Fitting a nanobody to an IclR-type helix-turn-helix protein

How can a binder cover a surface that mixes both charges with nonpolar patches? Covering a charged side chain strips away water, a cost best repaid with an opposite charge or a hydrogen bond, while nonpolar patches need a close fit. Such a site is found on the HTH iclR-type domain-containing protein from Enterocloster clostridioformis. All structures and binding outcomes here come from computation, and none has been measured.

Target sequence: MERESQYTISSVKTALKVLKLFDSAHKSMTLTENTERADMRKGTMVRVLTTQEEEGFVRYDEISKRYSLGMSIYVLSSNAFQFISVVEAAGLTPAILYLGIWTVFWSSRRRLRRSDCQGH

Starting nanobody: EVQLVESGGGLVQAGDSLRLSCTASGRTFYRYPHAWFRQAPGKEREFVSVIQVRVDFTDYADSVRGRFSISADSAKNTVYLQMNSLKPEDTAVYYCAVETPPSDGPPFEEGTFDHWGQGTQVTVSS

Backbone model:
Amino acid sequence: MERESQYTISSVKTALKVLKLFDSAHKSMTLTENTERADMRKGTMVRVLTTQEEEGFVRYDEISKRYSLGMSIYVLSSNAFQFISVVEAAGLTPAILYLGIWTVFWSSRRRLRRSDCQGH
Amino acid sequence: EVQLVESGGGLVQAGDSLRLSCTASGRTFYRYPHAWFRQAPGKEREFVSVIQVRVDFTDYADSVRGRFSISADSAKNTVYLQMNSLKPEDTAVYYCAVETPPSDGPPFEEGTFDHWGQGTQVTVSS
Repeated sequence: MERESQYTISSVKTALKVLKLFDSAHKSMTLTENTERADMRKGTMVRVLTTQEEEGFVRYDEISKRYSLGMSIYVLSSNAFQFISVVEAAGLTPAILYLGIWTVFWSSRRRLRRSDCQGH
Repeated sequence: EVQLVESGGGLVQAGDSLRLSCTASGRTFYRYPHAWFRQAPGKEREFVSVIQVRVDFTDYADSVRGRFSISADSAKNTVYLQMNSLKPEDTAVYYCAVETPPSDGPPFEEGTFDHWGQGTQVTVSS
């Protein structure tokens, strides 16, 4: 059954939609709260959340019966933030960084990454 | 290996109550969905109710919602179907089923359940 675009995998889109429900106002949610916010069948929600739990993107507290974001989110976010933070720390003013300090800031590893970034 | 044994069927009158039991052998009772289906003579098997204990999930077919109640006793590996206000239309063979491997298809359809009991007959006379 086609659900949307011929290039969209609807189960992947659904899983991403559910993951995005977790925000600063909804850090943990029950199955019912997730189902209501996503406007989908509860059985589909159970399967999506179970898959996300198996992959570590959500965690389930069996005492409170609540889902929240899992450790895989922190790992991926930390990797992305670490890259962004290195660029931002090294080049708070990118123009000044490019003009004055290549001998200081481009250690072999940082210089290689800077030349990739300069392809902007 | 999962084996399912239903019990509790019988002959009752319209308006009566009946409680079905499904005992599962195996170590996967808590995690996987357990469902009741029923098949009346000459009809296709239809969904009745489902429970998944770990995630506190239950659901019902519209035809039985409000009259039937599904529950589980994890210590006994047993699923119950409490059937109240029975009607002659509820006459069928009732089957217990479990879905153990994950499926890409729609959840809780007959085709996603991989282990089935032998069935127990429920007959509701008017």

Residues are numbered sequentially along each chain, without an antibody numbering scheme. Substitutions are always in the binder. Each candidate is made from and compared with the baseline, the best design so far.

At the start, the binder's CDR1 loop meets the target's Glu54 and Glu62 through Arg31 and Tyr30, respectively. CDR2 contacts the target's helical and strand surfaces, and CDR3 lies against the target's Gly43 and Arg47.

Problem. Is R54S+F57D+S103L+P107F tolerated without loss of affinity?

Solution. No, predicted affinity falls sharply. In the baseline's CDR2, Arg54 forms salt bridges with the target's Glu53 and Glu62, and Phe57 rests against the target's Leu31, Lys42, Gly43 and Val46. Serine lacks the charge and aspartate the nonpolar face. The candidate has no reliable docked structure, and the two CDR3 substitutions may contribute too.

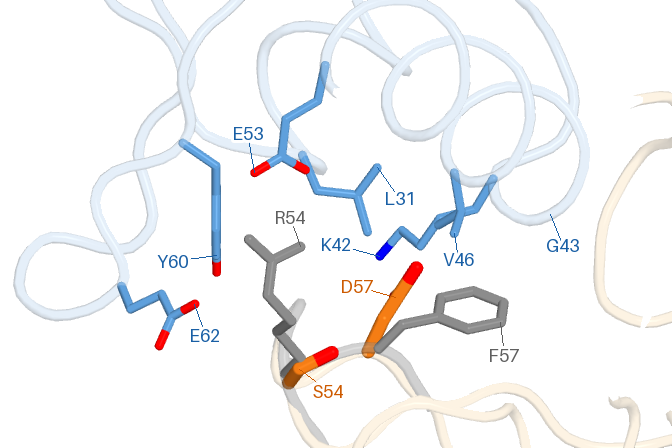
R54S and F57D are laid onto the earlier pose near the target's Leu31, Val46, Glu53 and Glu62, with old side chains gray, new ones orange and target residues blue. Dashes in these pictures mark polar contacts in a single prediction; the text follows the consensus of the predictions, so the two can differ.

Problem. After Y30R+T112V, how well does this binder bind?

Solution. Less well than before, by prediction. Tyr30 hydrogen-bonds to and lies against the target's Glu62, while Thr112 in CDR3 has no steady contact. Arginine could in principle pair with that glutamate, but the model cannot place this candidate reliably, so the cause stays open.

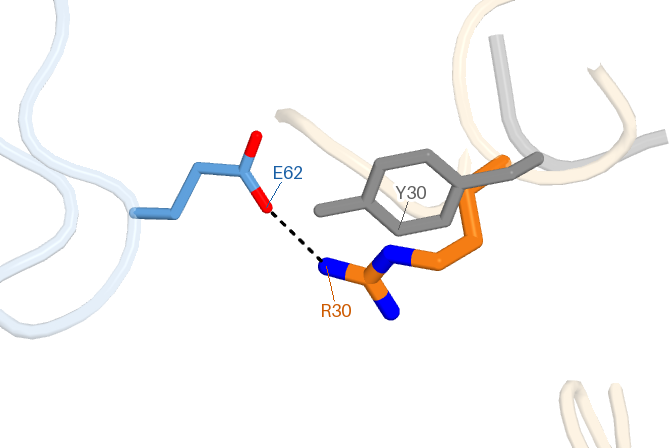
Y30R is shown beside the target's Glu62.

Problem. F57V+D104N+F108L+T112A: keep or toss?

Solution. Toss; modelled binding is much worse. The baseline's Phe57 and Phe108 both cover the target's Gly43, whose lack of a side chain leaves room for a flat ring. Valine and leucine may cover it poorly. With no dependable binding geometry, this cannot be separated from the changes at the more peripheral Asp104 and Thr112.

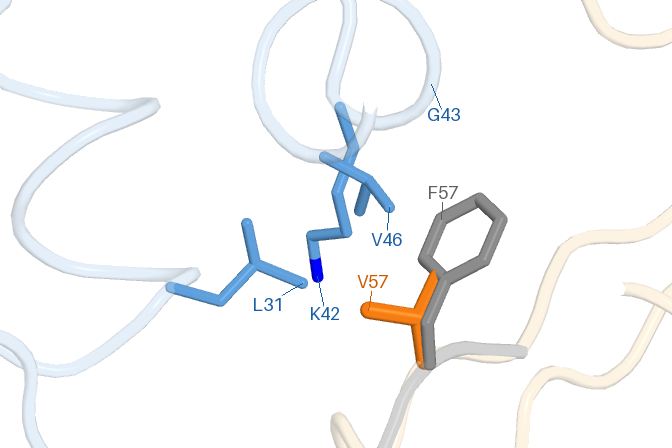
F57V is laid onto the earlier pose by the target's Leu31, Lys42, Gly43 and Val46.

Problem. Is Y30H+R54F+D104L+F108I a good or bad idea for binding?

Solution. A bad idea; predicted binding drops steeply. Phenylalanine cannot reproduce the salt bridges of the binder's Arg54, and isoleucine removes the ring over the target's Gly43. Either could matter, as could the other substitutions, but no convincing complex emerges to decide.

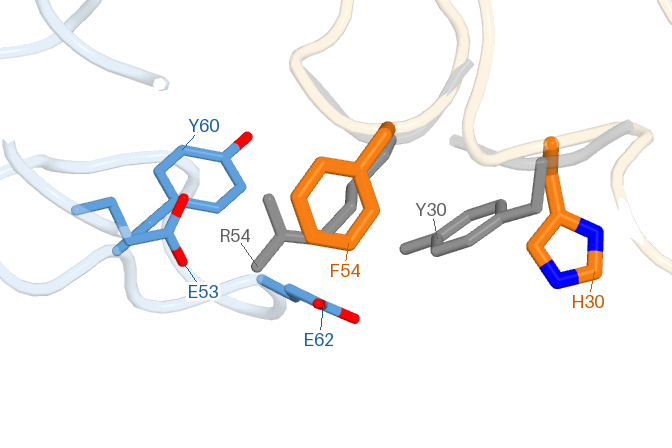
R54F and Y30H are laid onto the earlier pose near the target's Glu53, Tyr60 and Glu62.

Problem. Does affinity survive Y30F+P106S+F108I?

Solution. No, the computed loss is large. The binder gives up the Tyr30 hydroxyl, the likely hydrogen-bond donor to the target's Glu62, along with the Phe108 ring. Pro106 only grazes the target's Arg47, though serine may loosen CDR3. The docking is too uncertain to test these ideas.

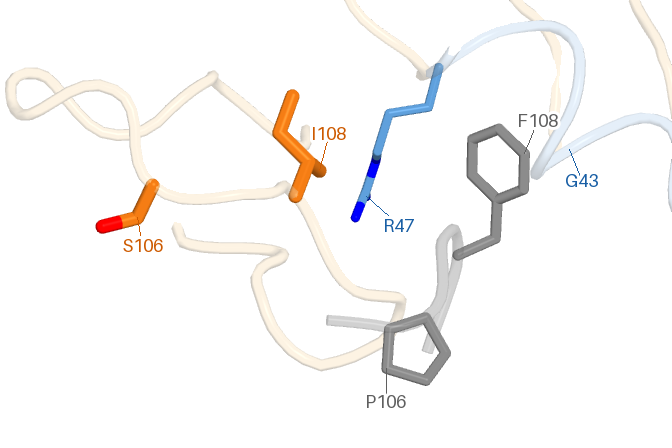
F108I and P106S are laid onto the earlier pose by the target's Gly43 and Arg47.

Problem. How well does the nanobody bind after P101R+P106L+P107E?

Solution. Far better, the model predicts, and this becomes the baseline. Where Pro106 made only glancing contact, Leu106 fits against the target's Ser11, Thr14 and Thr44. Glu107 trades proline's contact with the target's Gly43 for a salt bridge to Arg41 and a hydrogen bond to Thr44.

Backbone hydrogen bonds to the target's Arg47 shift from binder positions 103 and 105 to 106 and 107, and the binder's Phe108 now also lies against that arginine. Arg101 makes no steady contact. Added packing and charge pairing plausibly explain the gain, though no substitution is isolated.

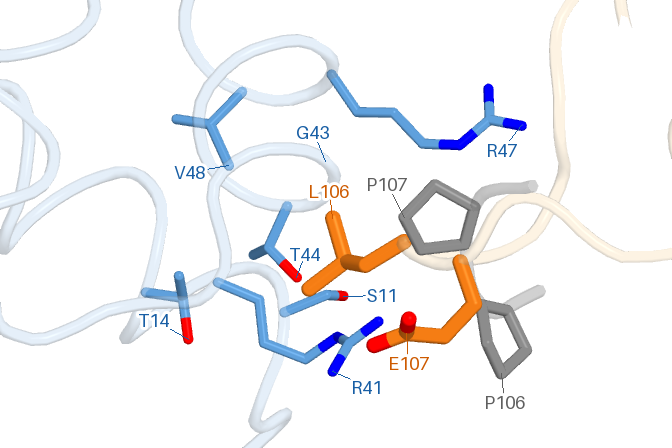
P107E and P106L are shown among the target's Ser11, Thr14, Arg41, Thr44 and Arg47.

Problem. For binding, should we keep or toss V55M+E99D+S103Q+E107W?

Solution. Toss; expected binding worsens greatly. Tryptophan cannot replace the salt bridge from Glu107 to the target's Arg41, and aspartate shortens the reach of Glu99 toward the target's Arg47. Methionine may crowd the spot where Val55 meets the target's Val46 and Tyr60. All this is inference, since the complex is not reliably placed.

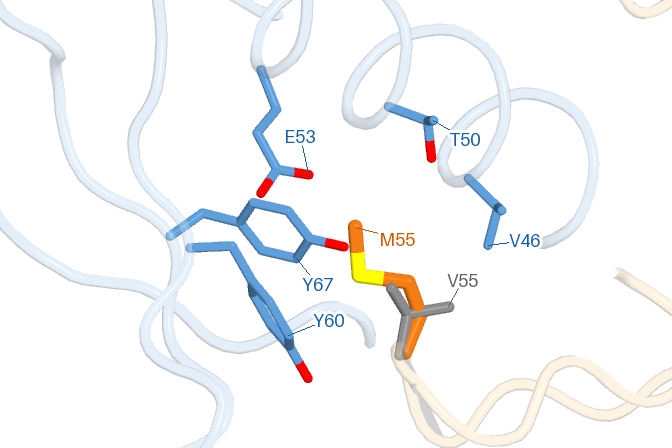
V55M is laid onto the earlier pose near the target's Val46, Thr50, Tyr60 and Tyr67.

Problem. D56N+D59M+L106Y+E107R: good idea or bad?

Solution. Bad; modelled affinity plunges. The binder's Asp56 and Asp59 have only marginal contacts, but Arg107 puts a positive charge where glutamate faced the target's Arg41 and Arg47. Repulsion is a reasonable suspect, as is the bulk of Tyr106, although no trustworthy structure confirms either.

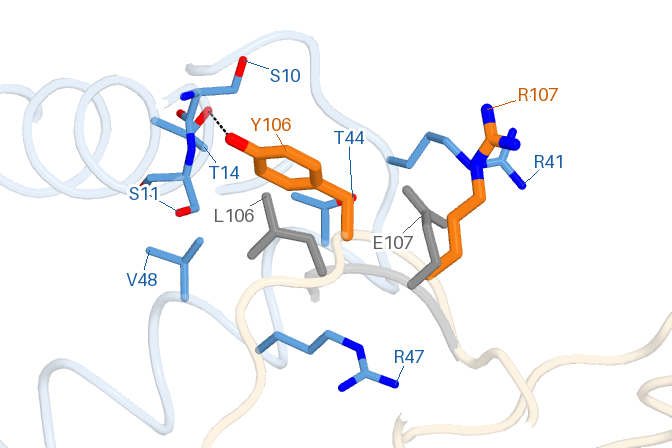
L106Y and E107R are shown with the target's Ser11, Thr14, Arg41, Thr44 and Arg47.

Problem. Is L106P+E107D tolerated without loss of affinity?

Solution. No, predicted affinity falls. Asp107 is well connected, bridging to the target's Arg41 and Arg47 and hydrogen-bonding to Thr44. However, Pro106 gives up leucine's packing and backbone hydrogen bond, and the binder's Phe108 loses contact with the target's Arg47. Keeping the charge apparently does not make up for these losses.

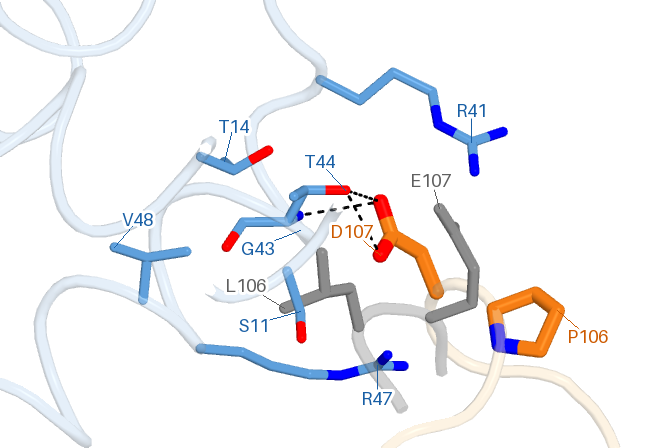
E107D and L106P are shown near the target's Ser11, Arg41, Thr44 and Arg47.

Problem. After L106S+T112V, how well does this binder bind?

Solution. Less well, according to the model. Ser106 makes a backbone hydrogen bond with the target's Thr44 in place of Arg47, but lacks leucine's packing against Ser11, Thr14 and Thr44. Binder position 112 just brushes the target's Arg47 either way, so lost packing is the likelier cause.

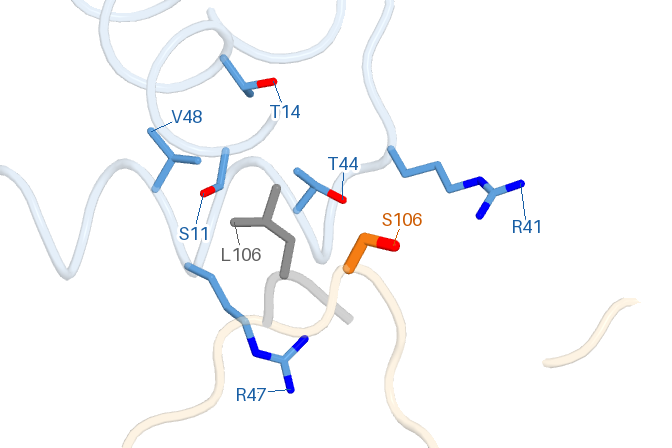
L106S is shown facing the target's Ser11, Thr14, Thr44 and Arg47.

Problem. R54N+D56E+S103D+F108L: keep or toss?

Solution. Toss; computed binding is far worse. Asparagine is short and neutral, a poor stand-in for Arg54 between the target's Glu53 and Glu62. The Phe108 ring goes too, while binder positions 56 and 103 had only faint contacts. Without a credible pose, the loss cannot be apportioned.

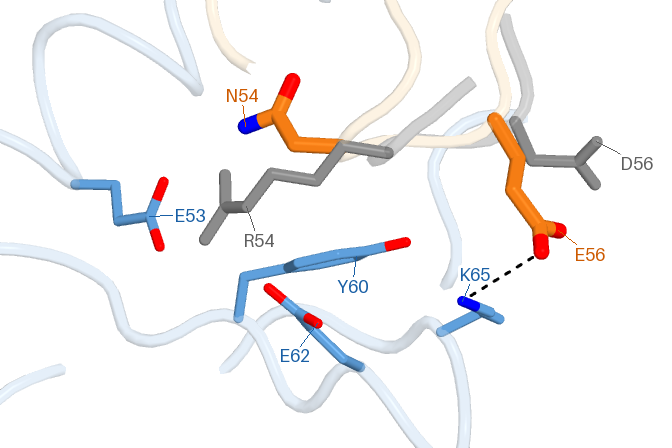
R54N and D56E are shown with the target's Glu53, Tyr60, Glu62 and Lys65.

Problem. Is V55P+S103G a good or bad idea for binding?

Solution. A bad idea, with a large predicted drop. Pro55 still meets the target's Val46 and Tyr60, but neighbouring Arg54 loses its backbone hydrogen bond to that tyrosine. In CDR3, Gly103 remains marginal while backbone bonds to the target's Arg47 shift from positions 106 and 107 to 105. Proline restricts a backbone and glycine frees it, so altered loop shape may be responsible.

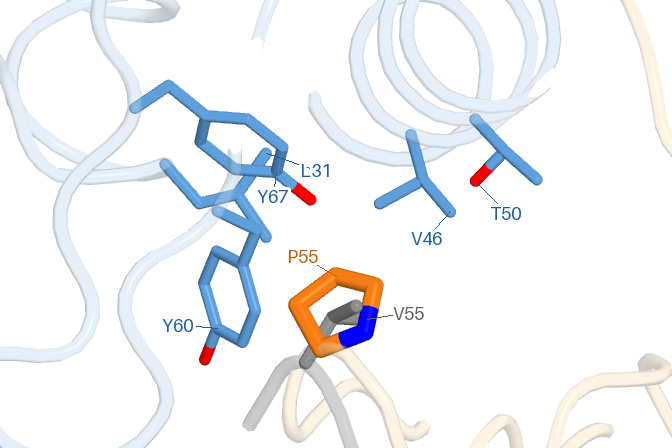
V55P is shown against the target's Leu31, Val46, Tyr60 and Tyr67.

Problem. Does affinity survive R54Y+D59N?

Solution. No, predicted affinity falls a long way. Tyr54 preserves packing against the target's Tyr60 and Glu62 and the backbone bond to Tyr60, and it hydrogen-bonds to Glu53. Both salt bridges vanish, though. Because Asn59 loses only a faint contact with the target's Arg41, the result points to the charge at binder position 54.

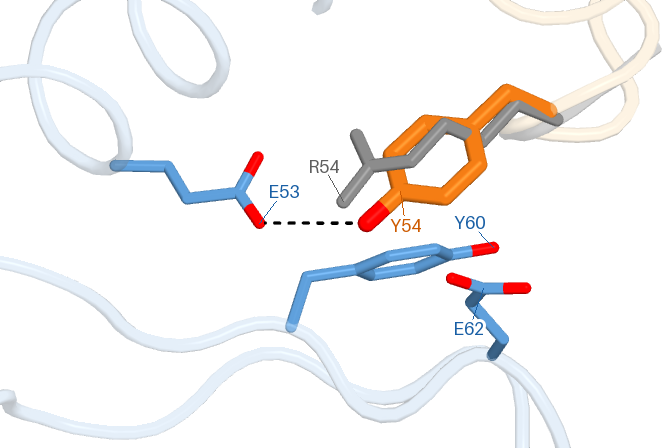
R54Y is shown among the target's Glu53, Tyr60 and Glu62.

Problem. How well does the nanobody bind after T28N+G105S?

Solution. Better than before, by prediction, and both substitutions enter the baseline. Gly105 only skimmed the target's Arg47, whereas Ser105 forms a backbone hydrogen bond with it. The binder's Leu106 moves its backbone bond from the target's Arg47 to Thr44, and Phe108 gains contact with the target's Val46. Serine may settle CDR3 into a better fit. Position 28 in CDR1 has no steady contact, though an indirect effect is possible.

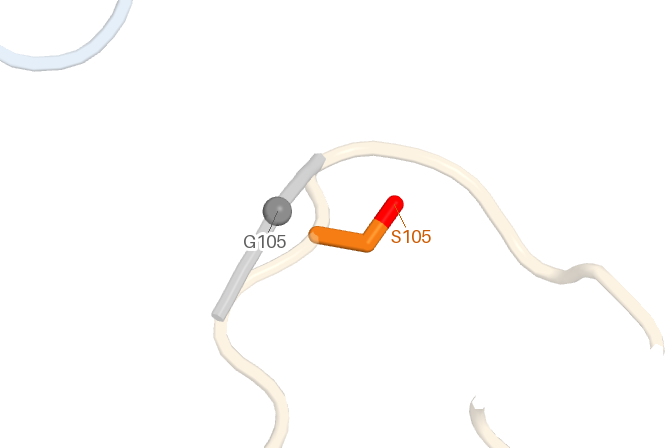
G105S is shown, with no target residue close enough to be drawn.

Problem. Y30R+H34Y+Q52V+T112V: keep or toss?

Solution. Keep; modelled binding improves, and the baseline takes all four. Arg30 replaces tyrosine's hydrogen bond to the target's Glu62 with a salt bridge. Tyr34 and Val52 make no steady contact, and the binder loses hydrogen bonds to the target's Arg47 from position 112 and the backbone at 107. The new charge pair may help, but Y30R+T112V fared worse on the starting design, so its benefit seems to depend on the surrounding sequence.

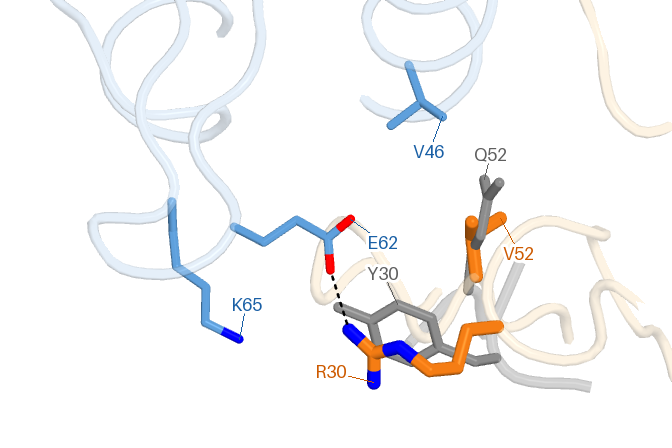
Y30R and Q52V are shown with the target's Val46, Glu62 and Lys65.

Problem. Y32Q+V53A+L106S: good idea or bad?

Solution. Bad; expected affinity drops. Ser106 retains packing and a backbone bond with the target's Thr44 but no longer reaches Ser11, and the binder's Phe108 slips off the target's Val46. Glu107 regains a backbone bond to the target's Arg47, apparently too little to compensate. Binder positions 32 and 53 have no steady contact, though they could support the loops.

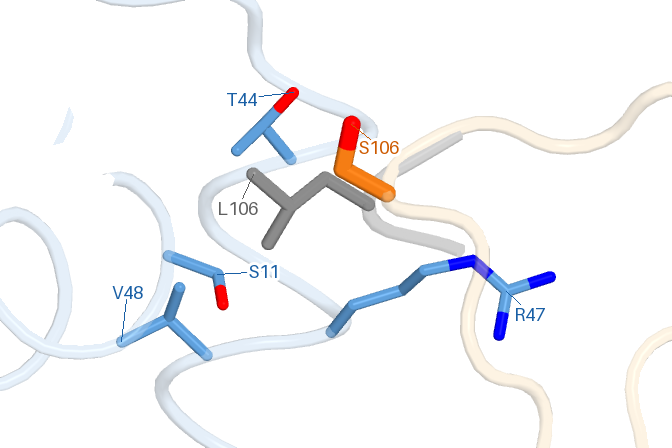
L106S is shown near the target's Ser11, Thr44, Arg47 and Val48.

Problem. Is L106V+F108H tolerated without loss of affinity?

Solution. No, the predicted loss is severe. Val106 holds the target's Thr44 but misses Ser11. His108 only grazes the target's Gly43 and Arg47, where phenylalanine covered both and Val46, suggesting that a smaller, polar ring is not enough. The binder's Glu107 also swaps its hydrogen bond to the target's Thr44 for a backbone bond to Arg47, and the binder's Arg30 comes near the target's like-charged Lys65.

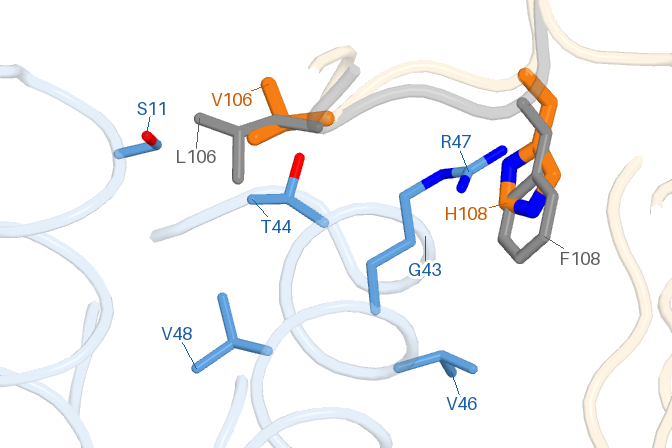
L106V and F108H are shown with the target's Ser11, Gly43, Thr44, Val46 and Arg47.

Problem. After R54N+E107Q+F108L, how well does this binder bind?

Solution. Far less well, the model predicts, with no reliable complex. Asn54 and Gln107 remain polar but cannot form the baseline's salt bridges to the target's Glu53, Glu62 and Arg41. Leu108 also removes the ring, so any or all of the three may be responsible.

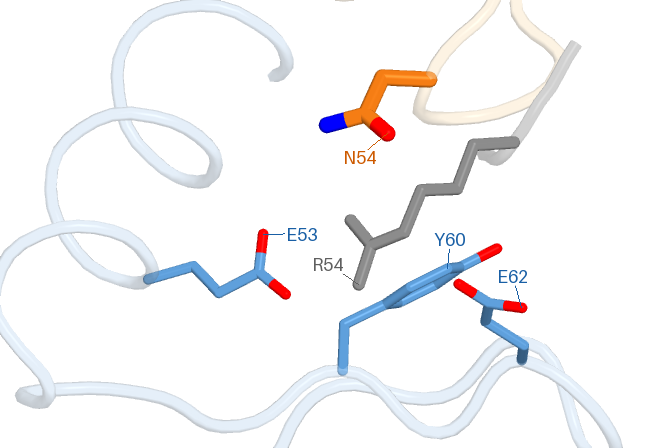
R54N is shown by the target's Glu53, Tyr60 and Glu62.

The best design overall is the remaining baseline, which carries T28N+Y30R+H34Y+Q52V+P101R+G105S+P106L+P107E+T112V. Its interface is modelled with confidence, and it is predicted to bind far better than the start.

Final nanobody: EVQLVESGGGLVQAGDSLRLSCTASGRNFRRYPYAWFRQAPGKEREFVSVIVVRVDFTDYADSVRGRFSISADSAKNTVYLQMNSLKPEDTAVYYCAVETRPSDSLEFEEGVFDHWGQGTQVTVSS

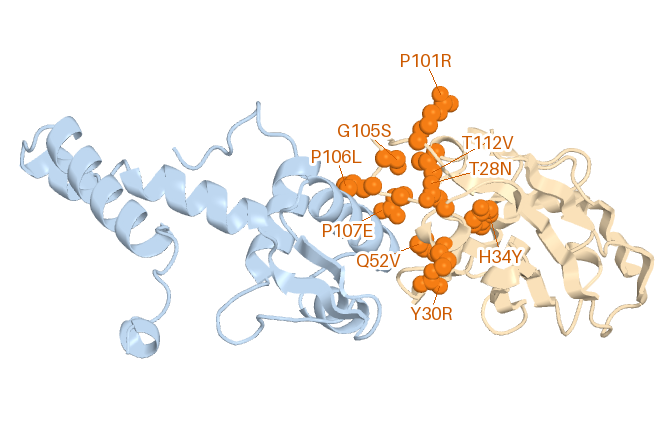
The whole final complex is shown with the target pale blue, the binder pale orange and side chains that differ from the start as orange spheres.

What does this target want from a binder? Every candidate changes several residues, so preferences at single positions are inferences. The predictions favor matching charge on both sides of the site. The binder's Arg54 pairs with the target's Glu53 and Glu62, joined at Glu62 by Arg30 in a suitable background. The binder's Glu99 and Glu107 pair with the target's Arg47 and Arg41, respectively.

The predictions also favor close nonpolar cover: binder Phe57 and Phe108 over the target's Gly43 and Val46, Val55 against the target's Tyr60, and Leu106 reaching the target's Ser11 and Thr44. Ser105 suits a CDR3 that hydrogen-bonds through its backbone to the target's Arg47. They disfavor designs that neutralize position 54, remove or reverse the charge at 107, replace either phenylalanine, shrink Leu106 or put proline at 55.